Nanobody edits against a Microcoleus helix-turn-helix transcriptional regulator

Target sequence: MNQEVRDLYEMSLAEIREYRGFSRRELSLQLTGKVSEDTLYSIEKRKQKPRVDTAIAICTALNISLKQFCHSIGLDVSGLVDDYVPPRDS

Starting nanobody, numbered sequentially along the chain: EVQLVESGGGLVQAGGSLRLSCAASGFTVSSYLMYWYRQAPGKEREWVAAINTYGITDYADSVKGRFTISRDNSKNTVYLQMNSLKPEDTAVYYCNVKIVYRYSPAREYWGQGTQVTVSS

Backbone model:
Amino acid sequence: MNQEVRDLYEMSLAEIREYRGFSRRELSLQLTGKVSEDTLYSIEKRKQKPRVDTAIAICTALNISLKQFCHSIGLDVSGLVDDYVPPRDS
Amino acid sequence: EVQLVESGGGLVQAGGSLRLSCAASGFTVSSYLMYWYRQAPGKEREWVAAINTYGITDYADSVKGRFTISRDNSKNTVYLQMNSLKPEDTAVYYCNVKIVYRYSPAREYWGQGTQVTVSS
């Protein structure tokens, strides 16, 4: 795992957002206002756990996996299996 | 080589209109959050407007209702329509983008700016 991958894995959600170049206002704008700045702050500070659809929207905007998102807000992901990869047509 | 080139600035009387253009190369404008900033002499650069990848816009309070950001993806260009101009809108206007990378920090790019002067 190279240094950039290690650094991203160890970041909090706020650090990932800043690393991606977003203020909270900018990320809220990218999410079409469906996730407010106050909601982002609460999630980043671990005062509120997001709904799954909220988590997916944030992951999409920040270009991170759901597993990385969960880890970044302090959830234990060590018990998760690897992502499902459907069989390829050949 | 990301490049942003602003144009359309000039001298206009108060109450008038101007349309600024930001021609982009090295990236696709619809793939990133795009910004307009301005800087008056002796002042810090301030945010003016933004447009997201879906075309949703946001504005500084001082320009809301008078300025409109838009884009034309076929020309890879972002616009700022400025109506009801006031002398306090006098500034150099800059277009800006932050290019997001998977495993590197985002990188910020600026154009060289276009001068807007609003006379009373």

Nothing here was measured in a lab; structures and outcomes alike are computed predictions.

1. Would Tyr35→Pro be worth keeping? Yes, predicted binding improves, and this becomes the reference. In CDR1, the tyrosine packed against and hydrogen-bonded to target Glu26, which proline only grazes. Binder Tyr37 takes up a bond to Glu26, Leu33 reaches target Gln30, and the Tyr59 backbone bonds to target Arg25, though Tyr103 loses its backbone bond to target Tyr19. Removing the ring may let the surfaces settle together.

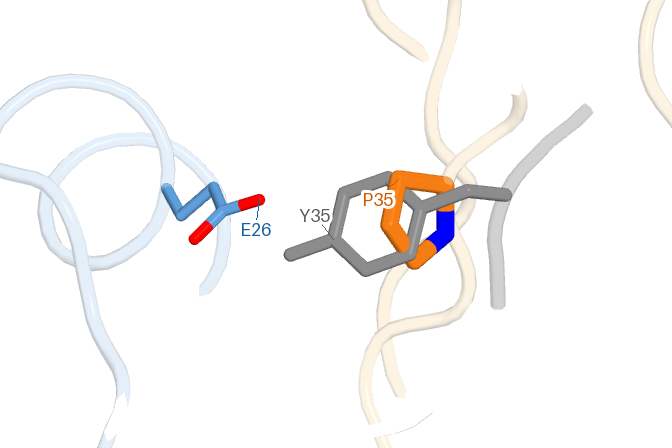
Tyr35→Pro beside target Glu26, with the old side chain gray, the new one orange and target residues blue. Each close-up shows one of several predicted models, with close polar atoms joined by dashes; only those that persist from model to model count as bonds in the text.

2. Is the Thr53→Ile variant predicted to be the better binder? No, it is predicted worse. This CDR2 threonine hydrogen-bonds to target Gln30 through both backbone and side chain. Isoleucine is bulkier and lacks the hydroxyl, which may explain why the variant cannot be placed reliably.

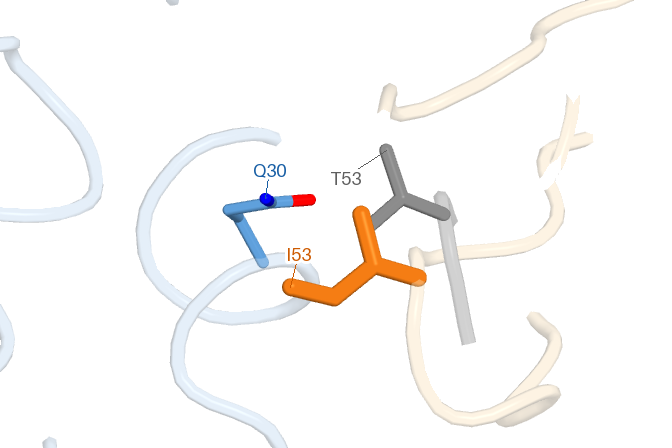
Thr53→Ile beside target Gln30.

3. Is Pro105→Glu an improvement or a regression? Neither; it is predicted on par, and the reference stays. The CDR3 proline rests against target Tyr19, while glutamate finds no lasting partner. That packing therefore seems dispensable.

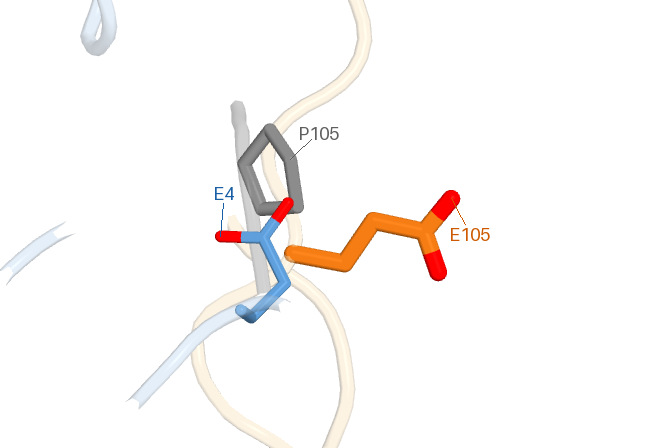
Pro105→Glu with target Glu4, the old binder superimposed on the new pose.

4. Which way does predicted binding move with Asp58→Glu? Downward. In CDR2, aspartate forms a salt bridge with target Arg25 and lies against target Leu29. Glutamate keeps only the Leu29 contact, and the binder also loses the Leu33 contact with Gln30 and the Tyr59 bond to Arg25. The charge is unchanged, so the extra methylene probably misplaces the carboxylate.

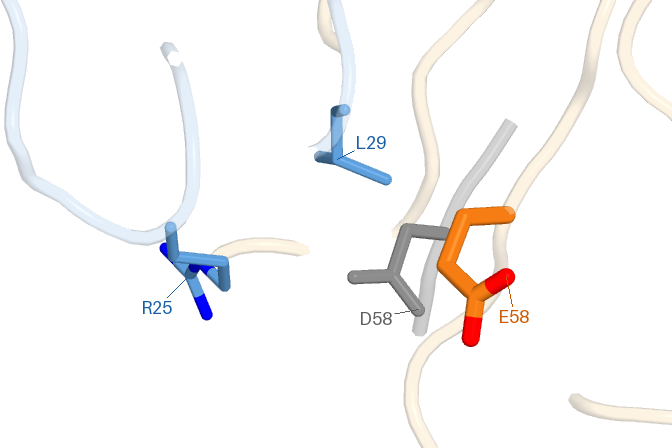
Asp58→Glu with target Arg25 and Leu29.

5. Does Ala50→Asn improve or worsen binding? It is predicted to worsen it greatly. This CDR2 alanine just brushes target Leu29, and the variant has no dependable binding geometry. A larger, polar amide may fit poorly beside that hydrophobic side chain.

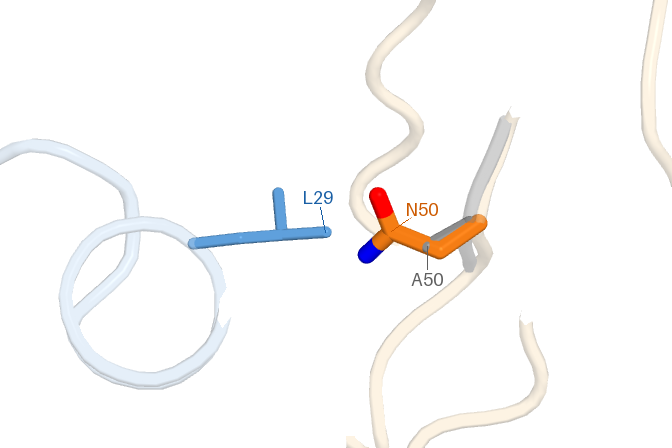
Ala50→Asn near target Leu29, with the variant superimposed on the earlier pose.

6. Would ordering Asn52→Asp give me a better binder? No, the prediction is a much worse one. In CDR2, Asn52 hydrogen-bonds to the backbone of target Leu29 and nestles against Leu29 and Gln30. The variant's placement is uncertain. Aspartate has nearly the same shape but cannot donate a bond to a backbone carbonyl, and it may bury a charge.

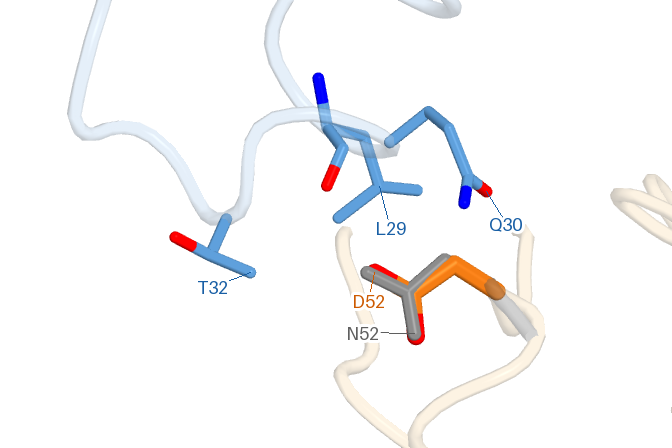
Asn52→Asp with target Leu29, Gln30 and Thr32, the variant overlaid on the earlier pose.

7. If Leu33→Lys were adopted, would it be worth keeping? No, predicted binding declines sharply. This CDR1 leucine fits against target Glu26, Leu29 and Gln30, and no reliable pose emerges with lysine. Although Glu26 offers an opposite charge, the spot seems to need compact hydrophobic packing.

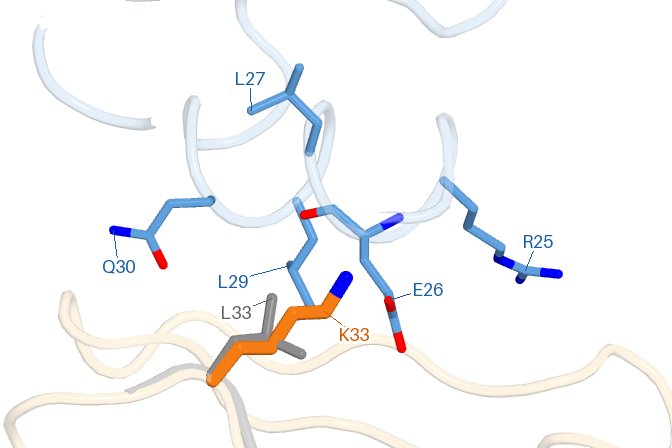
Leu33→Lys among target Arg25, Glu26, Leu29 and Gln30, with the variant overlaid on the earlier pose.

8. Is Leu33→Phe predicted to bind better? No, far worse. Phenylalanine keeps the hydrophobic character, yet the complex is again poorly defined. Together with the lysine result, this suggests that leucine's size and branched shape matter against target Glu26, Leu29 and Gln30.

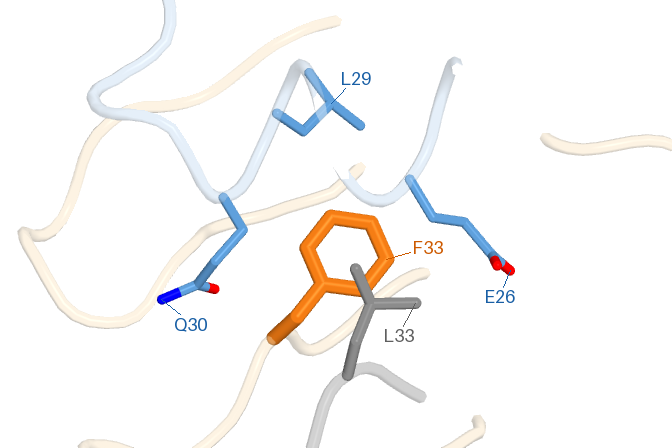
Leu33→Phe with target Glu26, Leu29 and Gln30.

9. Is Asn52→Met an improvement or a regression? A large predicted regression, with no trustworthy pose. Methionine might seem to suit target Leu29, but it is longer than asparagine and, like aspartate, cannot donate the hydrogen bond to that residue's backbone.

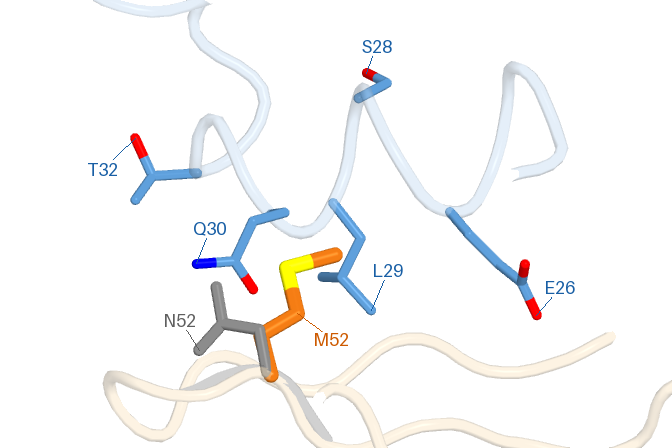
Asn52→Met near target Glu26, Leu29, Gln30 and Thr32, with the variant superimposed on the earlier pose.

10. Which direction does binding take with Ile51→Phe/Ala106→Trp? Downward, by prediction. Ile51 in CDR2 only skims target Leu29, while Ala106 in CDR3 shares a backbone hydrogen bond with target Tyr19 and touches Arg20. Either new ring could cause crowding, but the variant's pose is uncertain and the two effects cannot be separated.

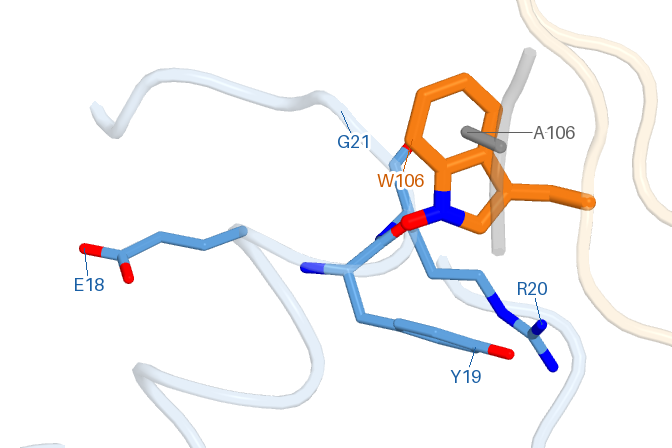
Ala106→Trp with target Glu18, Tyr19, Arg20 and Gly21.

11. Does Arg102→Lys help or hurt? Neither; it looks neutral in the prediction and is not carried forward. The CDR3 arginine makes glancing contact with target Leu8, Arg20 and Asn63, and lysine with Arg20 alone. So little is engaged that either positive side chain appears to serve.

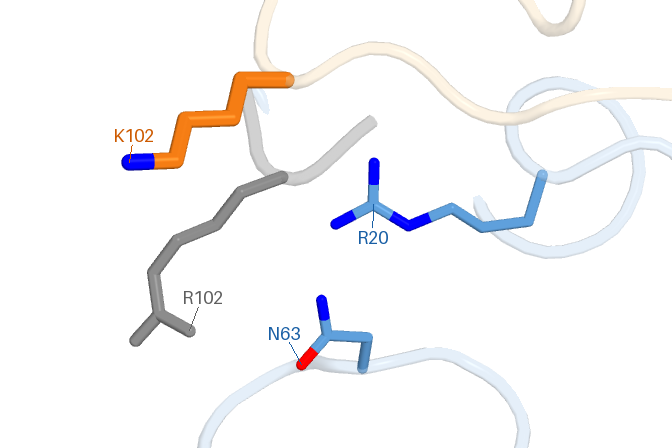
Arg102→Lys with target Arg20 and Asn63.

12. Would Thr53→Glu give me a better binder than I have now? No, a far worse one is expected. The variant has no convincing pose. Glutamate can accept hydrogen bonds, but it is charged and probably too long to reproduce threonine's close pairing with target Gln30.

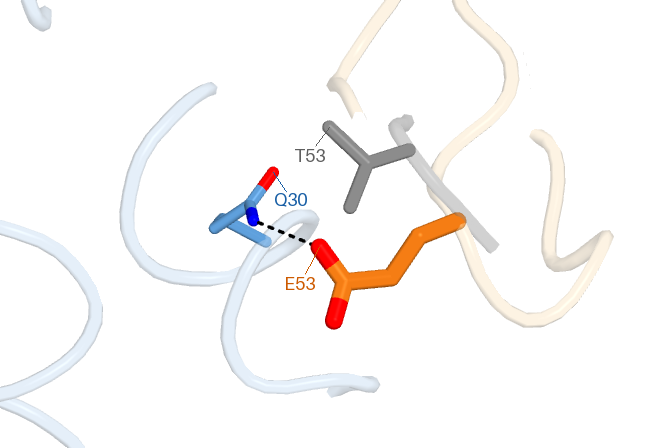
Thr53→Glu beside target Gln30.

13. Would Thr53→Met be worth adopting? No, computed binding falls steeply, and the placement is again unreliable. Branched, charged and flexible nonpolar replacements have now all fared worse. Each is larger than threonine and lacks its hydroxyl, so size, bonding to target Gln30 or both may be responsible.

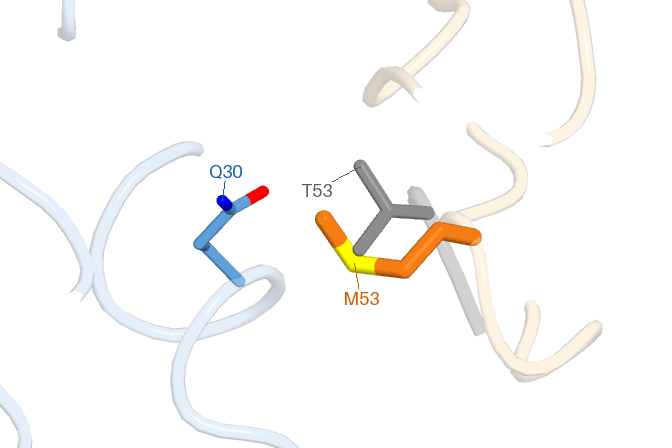
Thr53→Met beside target Gln30.

14. Is the Asn52→Ser variant predicted to be better? No, worse, though by less than aspartate or methionine. Serine can donate a hydrogen bond but may be too short to reach the target Leu29 backbone or fill the space by Gln30. With its pose also uncertain, this remains an inference.

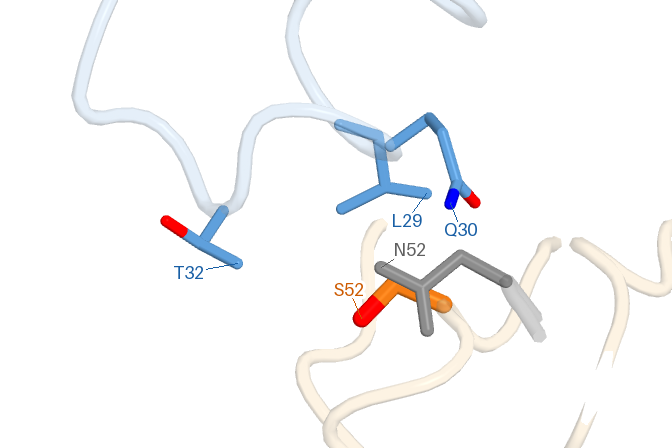
Asn52→Ser with target Leu29, Gln30 and Thr32.

15. Is Val100→Ile an improvement or a regression? A predicted improvement, and the new reference, which also carries Pro35. Both side chains lean on target Arg20 from CDR3. Binder Tyr103 regains its backbone bond to target Tyr19, while Leu33 slips off target Gln30. The added carbon may fit more snugly along arginine's aliphatic stem, though the contacts do not settle the cause.

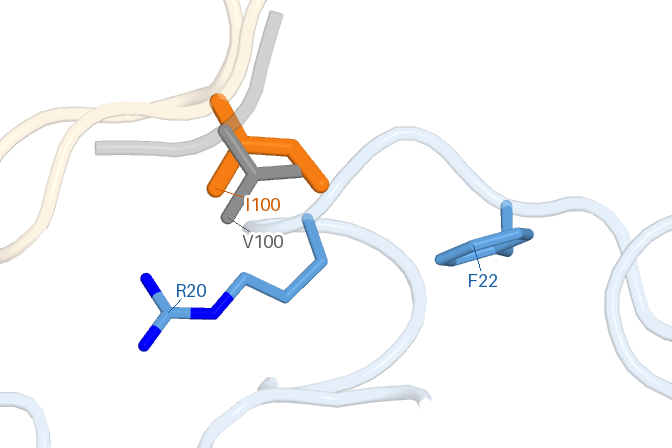
Val100→Ile with target Arg20 and Phe22.

16. Where does predicted binding go with Thr57→Ser? Nowhere; it stays flat, and the reference is unchanged. Both versions of this CDR2 residue merely brush target Leu29, so threonine's methyl group seems to contribute little.

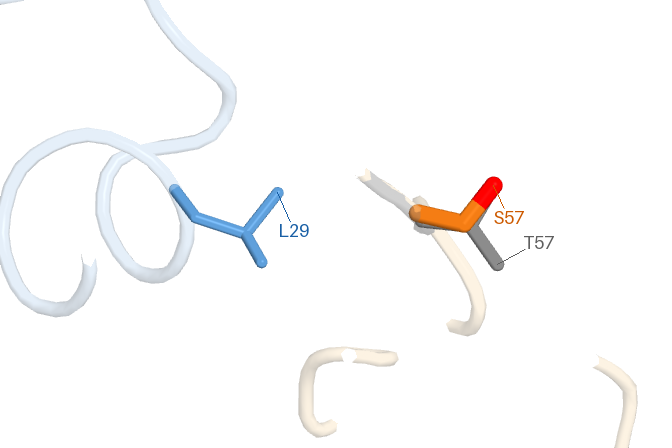
Thr57→Ser near target Leu29.

17. Does Tyr59→Thr/Ala106→Tyr improve or worsen binding? It is predicted to improve it, and both edits join the reference. Position 59 in CDR2 keeps its backbone bond to target Arg25. Tyr106 gives up alanine's backbone bond to target Tyr19 but spreads across Tyr19, Arg20 and Gly21. Binder framework residue Trp47 gains a hydrogen bond to target Glu26, while Lys98 loses its salt bridge to Glu26 and Ser104 its backbone bond to Tyr19. The broader aromatic packing may help, but neither edit was tried alone.

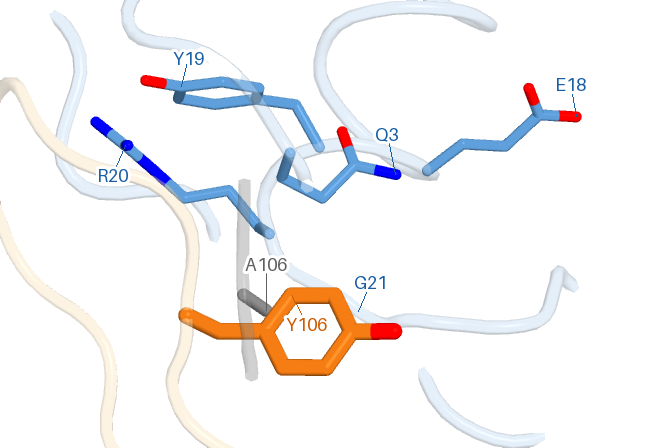
Ala106→Tyr with target Glu18, Tyr19, Arg20 and Gly21.

18. Would ordering Asp58→Trp/Pro105→Trp get me a better binder? No, a much worse one is predicted, with no dependable pose. Bulky rings replace the aspartate paired with target Arg25 and the proline resting on target Tyr19. The earlier single edits make position 58 the likelier culprit, but neither tryptophan was tested separately.

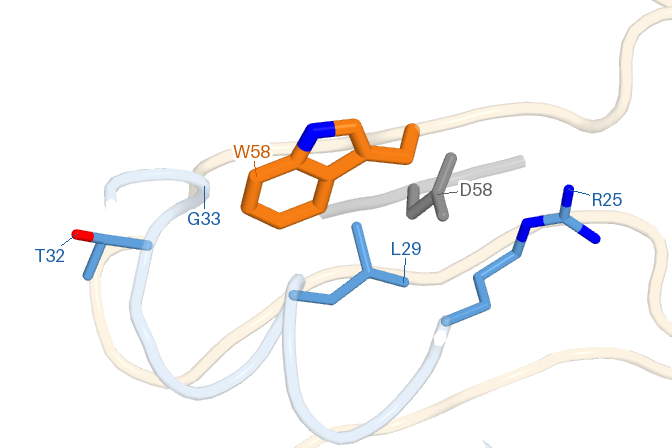
Asp58→Trp with target Arg25, Leu29, Thr32 and Gly33.

The best design carries Tyr35→Pro/Tyr59→Thr/Val100→Ile/Ala106→Tyr. It is predicted to bind far better than the start, with moderate confidence in its modelled interface.

Its sequence: EVQLVESGGGLVQAGGSLRLSCAASGFTVSSYLMPWYRQAPGKEREWVAAINTYGITDTADSVKGRFTISRDNSKNTVYLQMNSLKPEDTAVYYCNVKIIYRYSPYREYWGQGTQVTVSS

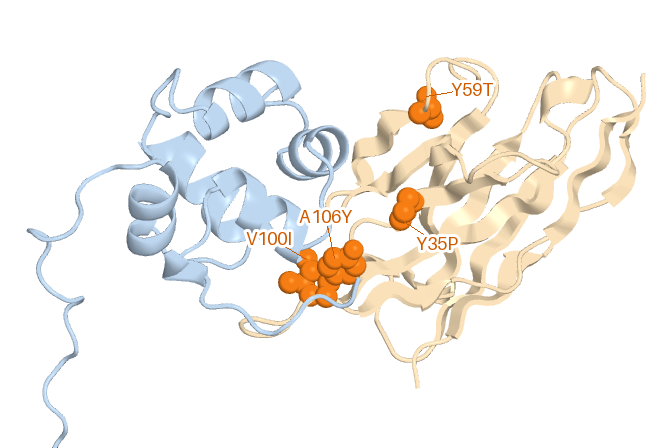
The whole final complex, with the target pale blue, the binder pale orange and side chains that differ from the start as orange spheres.

Against the target helix bearing Arg25, Glu26, Leu29 and Gln30, the predictions favor a close fit. The binder does best with leucine at 33 for packing, a small alanine at 50, asparagine at 52 to bond to the Leu29 backbone, threonine at 53 for Gln30, and a short acidic aspartate at 58 for Arg25. Proline is preferred to tyrosine at 35, and Trp47 contacts both Arg25 and Glu26.

Along target Tyr19 to Phe22, the predictions favor packing from binder Ile100 and Tyr106, the latter tested only alongside Thr59. Binder Lys98 bonds to the Gly21 backbone, and the backbones of Tyr101 and Arg102 bond to Arg20. Binder positions 57, 102 and 105 each tolerated a substitution without gain. The changes to avoid are added bulk or charge at 33, 50, 52 and 53, a shorter side chain at 52, and a longer one at 58, even with the same charge.